Student: The target is a cyanovirin-N domain-containing protein from the Colletotrichum acutatum species complex. Its site mixes greasy side chains with acidic groups and exposed backbone, so a binder must cover nonpolar surface without stranding polar atoms.

The target sequence is: MNLFNLIASLAVIVVATAEDKKSACHKEFPCAHTVAGNCTHFDLNNEWRSKWDSRQFNETWLFADCPNKVLNNSLVTSKLDLRECVANDQGVLVAREGGGSNGQICTLSNPPPVPVGEEPSGNITLQCWVPGNAALKEVGLLAFKEVGLSNVVWVDTNGILGCYTKPGKRVW

The starting minibinder, 68 residues long, is: SEEFKEFLKKEKVLFAALSDNIMKNPDPEEREEAFKSLIELMSNRIENKRVRLEMEEKRRRIFRGEEQ

In silico complex, binder last:
């Protein structure tokens, strides 16, 4: 057994714990819950019902039904603008505050439907066709990329989605 | 529903646009994998939208007293 390898392993564990804490919550909006274990009926929508020109190809709204812990867990529908949560970093989707998202066409890769009475499990993953890196852009090819949302998107005690310091909006 | 029919019309346009983009890739194996991803993505988008819209209509009916 090499003592150096044991010490290095412990340091990795400590760093990972600190980053999970930072990515899940924000000081001004304490994370109450992750979205994956508390919400249902996920959908992505380009919001264009009021204006066509302002939502083409650059707006991706996450919809979910989440319990309002203050009102006896009644379900609240809210929407979150994923441009506040995700960036296209040179053809790679990453979580980033105010990232501006560049997903052209997206979906959620949800866990398979669960039997009645069972909790949803696993990660909520955003999958998009995005403008690729510089080489792909020169030939006009899009790339299919994904990023996990379960440690990025939170739900507050009122059932409202959010990420980082940016709360979503109640819809229903 | 009319909202779902409108969504499907837009999905057909998007499917065509992404299909055209995939065809720019000269590698047939990469095109095949990209089409598999496209079909899966569009299926997920359609199913998620259908479920959301059905739930929204059910809520509106319950609110109006039509289902209790």
């Amino acid at each position: 057994m090499n003592l150096f390898n044991l010490i290095a392993s412990l340091a990795v564990i400590v760093v990972a714990t600190a980053e999970d804490k930072k990515s899940a919550c924000h000081k001004e909006f304490p994370c109450a819950h992750t979205v994956a274990g508390n919400c249902t009926h996920f959908d992505l929508n380009n919001e264009w019902r009021s204006k066509w020109d302002s939502r083409q190809f650059n707006e991706t709204w996450l919809f979910a039904d989440c319990p309002n812990k203050v009102l006896n867990n009644s379900l609240v529908t809210s929407k979150l603008d994923l441009r506040e949560c995700v960036a296209n970093d040179q053809g790679v989707l990453v979580a980033r505050e105010g990232g501006g998202s560049n997903g052209q066409i997206c979906t959620l890769s949800n866990p398979p439907p669960v039997p009645v009475g069972e909790e949803p499990s696993g990660n909520i993953t955003l999958q998009c066709w995005v403008p690729g890196n510089a080489a792909l852009k020169e030939v006009g090819l899009l790339a299919f990329k994904e990023v996990g949302l379960s440690n990025v998107v939170w739900v507050d005690t009122n059932g409202i989605l959010g990420c980082y310091t940016k709360p979503g909006k109640r819809v229903w | 529903s009319e909202e779902f029919k409108e969504f499907l019309k837009k999905e057909k346009v998007l499917f065509a646009a992404l299909s055209d983009n995939i065809m720019k890739n000269p590698d047939p194996e990469e095109r095949e994998e990209a089409f598999k991803s496209l079909i899966e993505l569009m299926s997920n988008r359609i199913e998620n939208k259908r479920v959301r819209l059905e739930m929204e209509e059910k809520r509106r009916r319950i609110f109006r007293g039509e289902e209790q």

How do they meet?

Tutor: Every structure and binding effect we discuss is a computational prediction, not a measurement. The binder's first helix lies against target Ile105, Trp129 and the loop around Leu142. Its second helix runs from target Phe144 and Thr107 past Asp43, His41 and Asp65 to Trp172. We compare each variant with the working design, meaning the best one so far.

Student: What does Val51Arg do in the binder's second helix?

Tutor: It is predicted to be neutral. Valine rests against target His41, while the longer arginine reaches target Pro113 instead. One contact seems to substitute for the other, and valine stays.

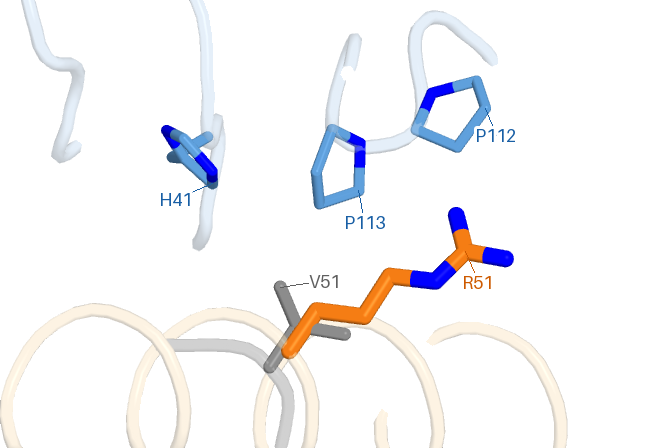
Val51Arg with target His41, Pro112 and Pro113, showing the old side chain in gray, the new in orange and target residues in blue. These views use one predicted model apiece and draw its polar contacts as dashes; the discussion ignores those that don't recur across predictions.

Student: And Leu18Ile/Asn21Val/Arg59Leu, across both helices?

Tutor: That is expected to be a much weaker binder, and is set aside. In the working design, Leu18 covers target Ile105 and Trp129, Asn21 hydrogen-bonds to the backbone of target Gly140 and Leu142, and Arg59 pairs with target Asp65. Valine and leucine side chains cannot make those polar bonds. However, the variant cannot be placed reliably, and no single swap can be blamed.

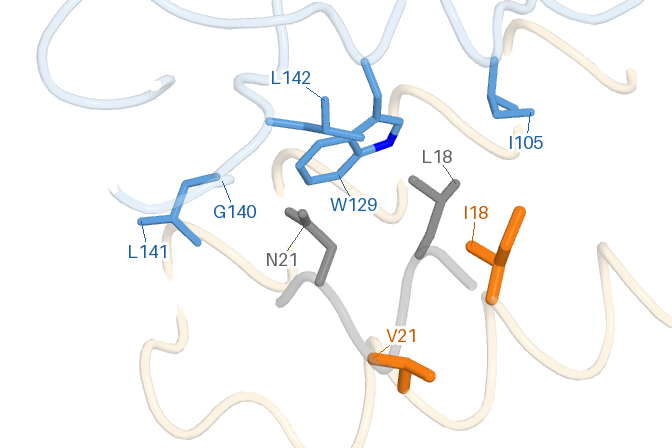
Asn21Val and Leu18Ile, overlaid on the earlier pose, with target Ile105, Trp129 and Gly140 through Leu142.

Student: What about Arg59Trp alone?

Tutor: It is predicted to be strongly deleterious, so arginine remains. Besides its salt bridge, Arg59 hydrogen-bonds to target Thr77 and leans on target Trp172. A rigid, uncharged ring probably suits this partly polar spot poorly, though there is no trustworthy pose to show how.

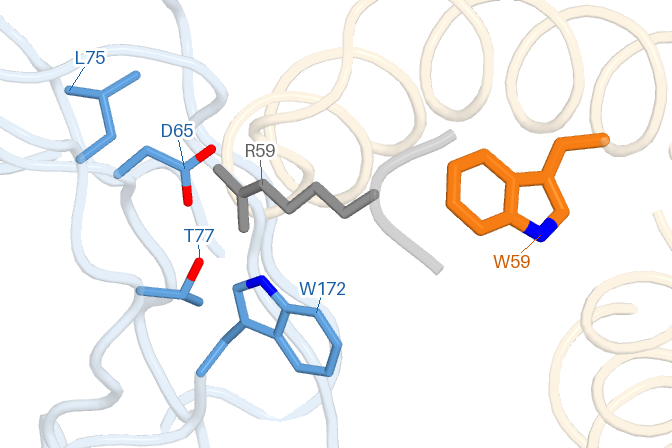
Arg59Trp, overlaid on the earlier pose, with target Asp65, Leu75, Thr77 and Trp172.

Student: How does Met55Ala fare, a turn earlier in the second helix?

Tutor: It outperforms the start in silico and becomes the working design. Both residues touch target His41, so the contacts do not explain the gain. Perhaps alanine, which favors helices, offers enough surface without a long, flexible chain to immobilize.

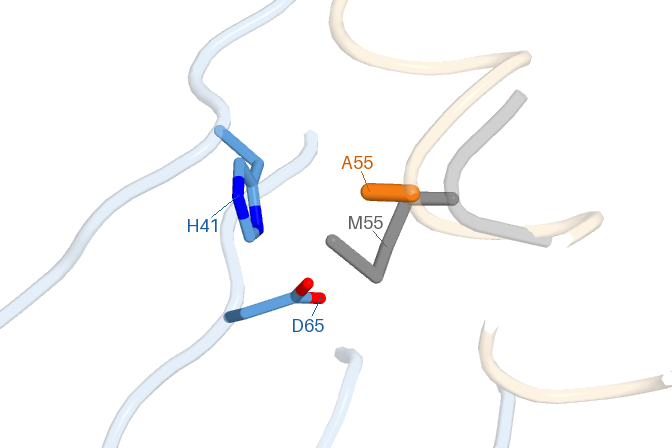
Met55Ala with target His41 and Asp65.

Student: What of Leu38Val/Leu41Asn/Lys49Tyr, on the same helix?

Tutor: This is expected to hurt badly and is dropped. Before the swaps, Leu38 grazes target Trp129, Leu41 sits against target Thr107 and Phe144, and Lys49 forms a salt bridge with target Asp43. Losing nonpolar surface or the charge pair could each matter, but the variant's placement is too uncertain to tell.

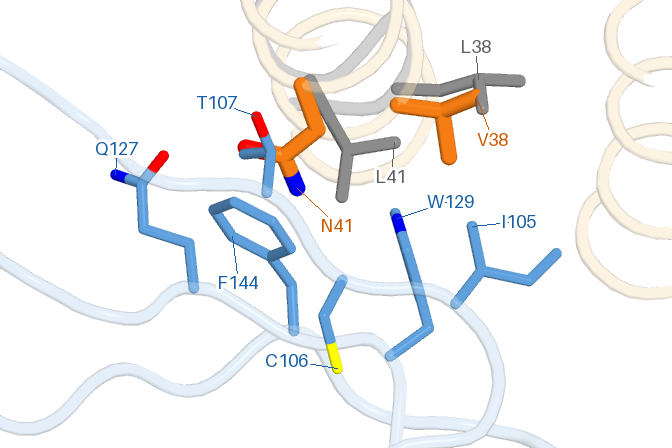
Leu41Asn and Leu38Val, overlaid on the earlier pose, with target Ile105, Thr107, Trp129 and Phe144.

Student: And Val51Thr?

Tutor: It performs about equally in silico, so valine is kept. These similarly shaped residues both only brush target His41. Binder Asn48 gains a hydrogen bond to target Asn110, without evident benefit.

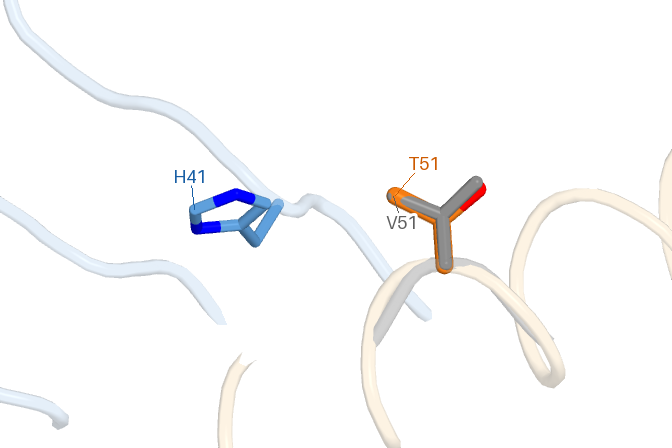
Val51Thr beside target His41, with the old binder overlaid on the new pose.

Student: What happens with Arg59Lys?

Tutor: The swap is predicted to be neutral and is not adopted. Lysine keeps the hydrogen bond to target Thr77 and the contact with Trp172, but loses the salt bridge to Asp65. Given the tryptophan result, a flexible, positive hydrogen-bond donor may matter more than that particular pairing.

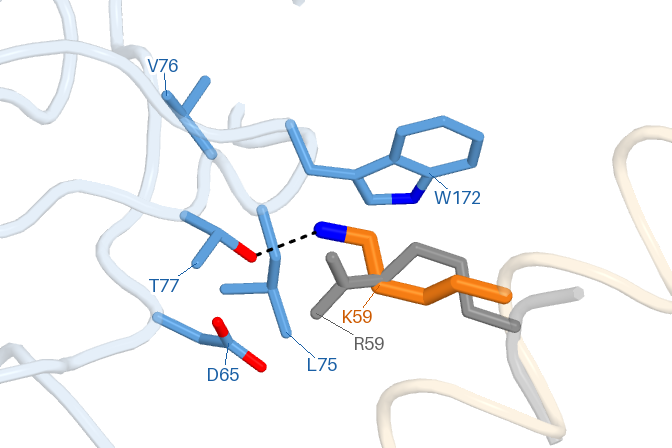
Arg59Lys with target Asp65, Thr77 and Trp172.

Student: How about Asn21Met/Ser37Leu/Leu38Val?

Tutor: Together they are expected neither to help nor to hurt, so the working design stands. Met21 gives up asparagine's bonds to the target backbone and just reaches target Leu136. Position 37 moves from target Phe144 to Leu141, and Val38 has no lasting partner. The whole binder shifts, losing some packing while its Arg52 gains a salt bridge to target Asp43, which may offset the losses.

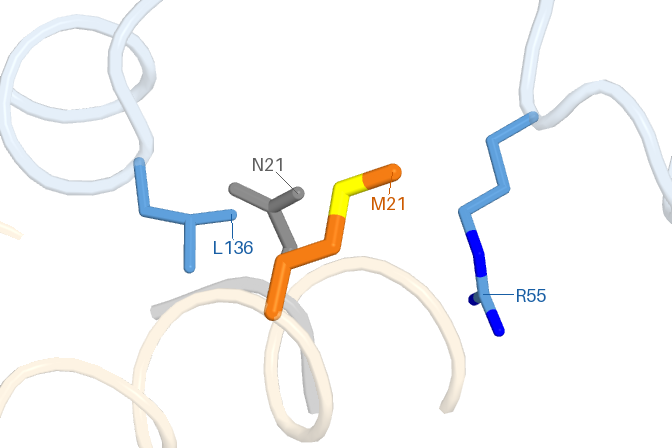
Asn21Met with target Arg55 and Leu136, the old binder overlaid on the new pose.

Student: And Ala34Leu/Ser37Lys/Phe63Glu, spread along the second helix?

Tutor: That variant is expected to be a stronger binder, and all three swaps carry forward. Leu34 settles against target Trp129, which alanine scarcely reaches, and Lys37 maintains the contact with target Phe144. Glu63 touches and hydrogen-bonds to target Trp172, whereas the binder's phenylalanine has no steady contact. Binder Val13 and Leu18 also pick up target Trp48 and Trp52, respectively. Better coverage of one tryptophan and an acceptor for another's ring NH are both plausible causes, but they arrive together.

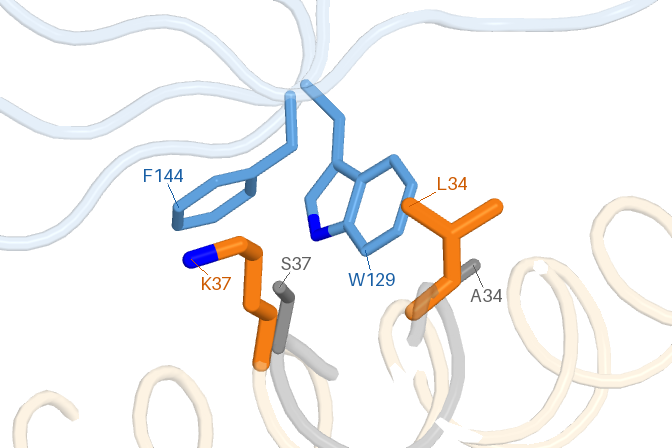
Ser37Lys and Ala34Leu with target Trp129 and Phe144.

Student: What does Arg52Val do on that helix?

Tutor: It underperforms by a wide margin in silico, so Arg52 stays. Arginine forms a salt bridge with target Asp65, hydrogen-bonds to the backbone of target His41, and lies against target His41, Asp43 and Phe63. Valine retains only the Asp43 contact, and binder Asn48, Arg59 and Arg60 lose contacts too. This acidic patch appears to need arginine's reach and charge.

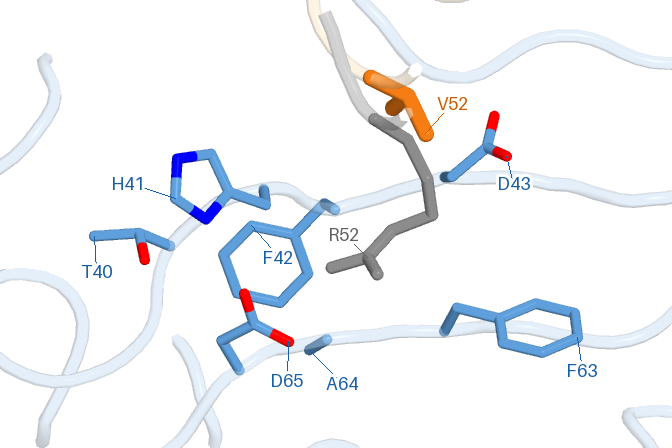
Arg52Val with target His41, Asp43, Phe63 and Asp65.

Student: And Glu40Leu/Asn44Glu/Arg45Thr, in the middle of the helix?

Tutor: The combination is predicted to be deleterious and is left behind. Arg45 stretches along target Ile105, Cys106 and Thr107, hydrogen-bonding to the Cys106 backbone, while threonine merely skims Thr107. Position 44 moves from target Thr107 to Ser109, and position 40 has no stable contact either way. Losing arginine's hold on that strand is a likely cause, though it is not isolated.

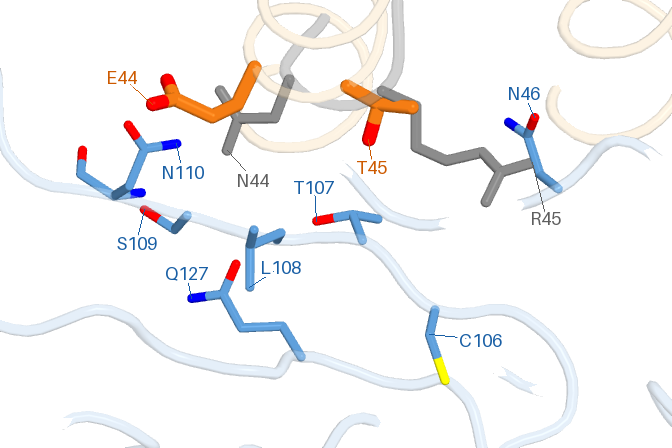
Arg45Thr and Asn44Glu with target Cys106, Thr107, Ser109 and Gln127.

Student: What about Lys37Asn?

Tutor: It is expected to be a comparable binder, and lysine is retained. Either residue rests on target Phe144, although binder Arg45 loses its packing against target Cys106. This suggests the earlier three-swap gain does not depend on a positive charge at 37.

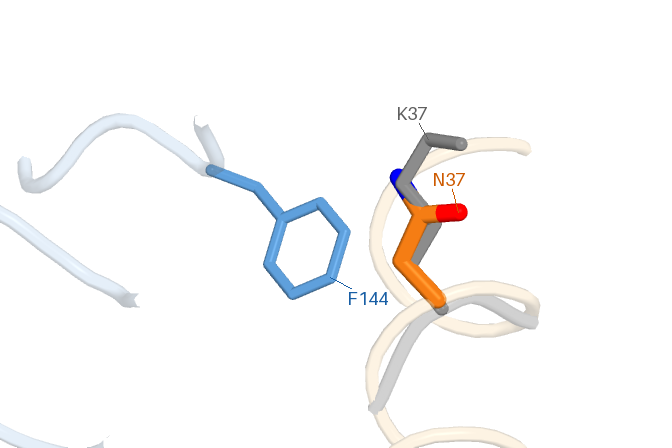
Lys37Asn with target Phe144.

Student: And Ile22Val, in the first helix?

Tutor: That is predicted to be neutral, and isoleucine stays. Valine still reaches target Trp129, so the extra carbon seems dispensable.

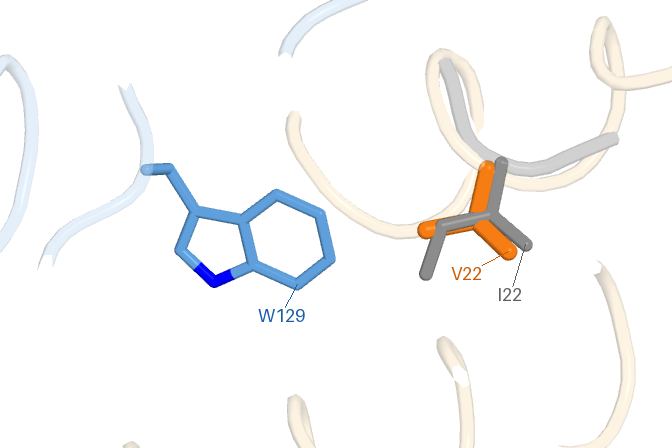
Ile22Val with target Trp129.

Student: How does Leu38Glu/Lys49Leu/Glu56Gln fare in the second helix?

Tutor: It is expected to be a weaker binder and is not kept. Leu49 cannot form lysine's salt bridge with target Asp43, Glu38 puts a charge near target Trp129, and Gln56 has less contact with target Trp172 than glutamate does. Binder Ile22 also loses Trp129, while binder Leu41 gains it. Any of the three swaps could contribute.

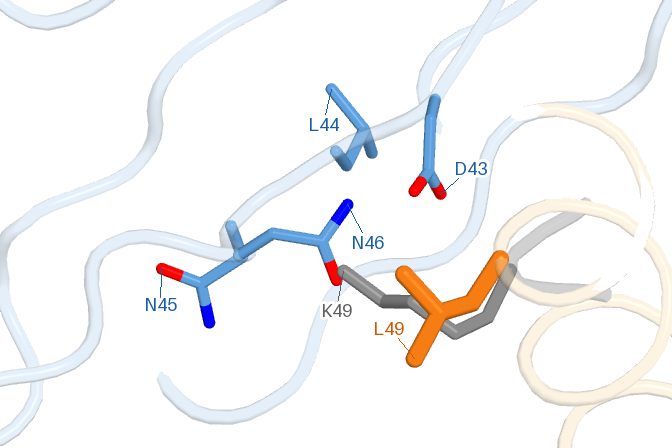
Lys49Leu with target Asp43, Leu44, Asn45 and Asn46.

Student: What does Leu34Ile do?

Tutor: It is expected to hurt, so leucine remains. Both isomers touch target Trp129, but binder Val13, Leu18 and Ile22 lose their respective contacts with target Trp48, Trp52 and Trp129. Isoleucine branches closer to the backbone, which may disturb how the neighboring helix sits.

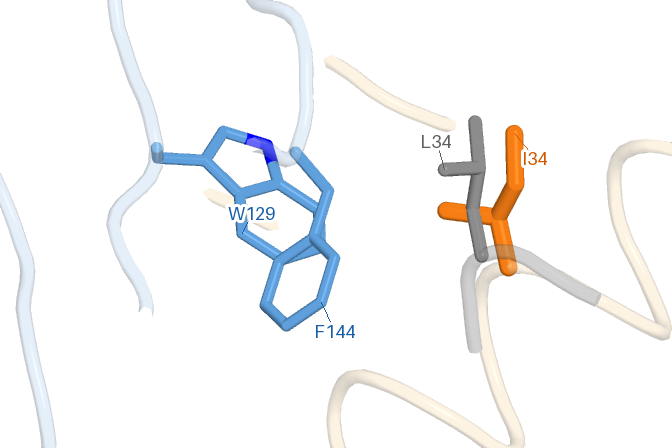
Leu34Ile with target Trp129 and Phe144.

Student: And Leu41Phe, two turns further along?

Tutor: It is predicted to be beneficial and joins the working design. Leucine touches target Thr107 and Phe144; phenylalanine keeps both and adds Ile105, Cys106, Gln127 and Trp129. Its broad ring seems to fill this largely nonpolar patch more completely. A few contacts elsewhere are lost, but binder Leu38 closes onto target Trp129 and binder Asn44 hydrogen-bonds to target Gln127.

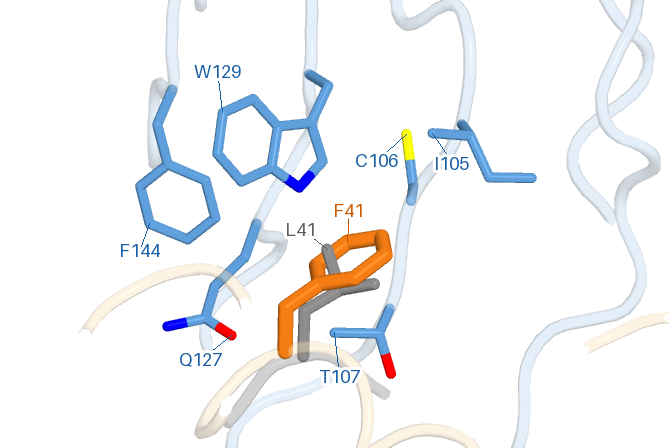
Leu41Phe with target Ile105, Cys106, Thr107, Gln127, Trp129 and Phe144.

Student: Which design comes out best overall?

Tutor: The one carrying Ala34Leu/Ser37Lys/Leu41Phe/Met55Ala/Phe63Glu. It far outperforms the start in silico, and its interface is predicted with confidence.

Its sequence is: SEEFKEFLKKEKVLFAALSDNIMKNPDPEEREELFKKLIEFMSNRIENKRVRLEAEEKRRRIERGEEQ

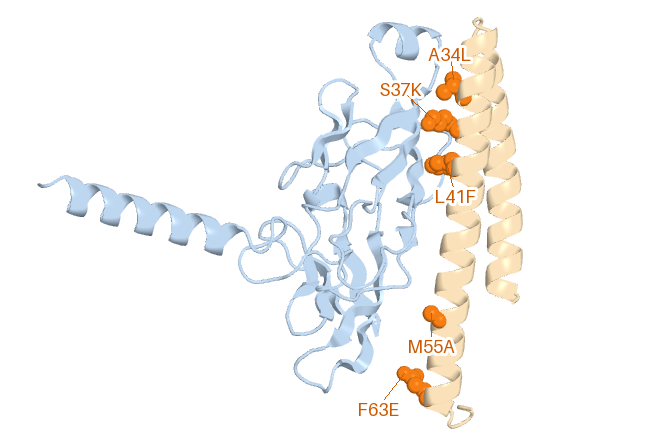
The whole final complex, with the target pale blue, the binder pale orange and side chains that differ from the start as orange spheres.

Student: So what does this target want from a binder?

Tutor: The predictions favor nonpolar cover over target Ile105, Trp129 and Phe144, with phenylalanine at binder position 41 and leucine at 34, supported by Leu18 and either isoleucine or valine at 22. Around target Asp43 and Asp65, they favor long, positive binder side chains: arginine at 52, and arginine or lysine at 59. Nearby, alanine is preferred to methionine at 55.

Binder Arg45 along the target strand, Lys49 beside target Asp43 and Glu63 at target Trp172 also look useful, though that evidence comes from combined swaps. Binder positions 37 and 51 tolerate the alternatives seen here. The predictions argue against shortening Arg52 to valine, putting tryptophan at 59, or treating isoleucine as interchangeable with leucine at 34.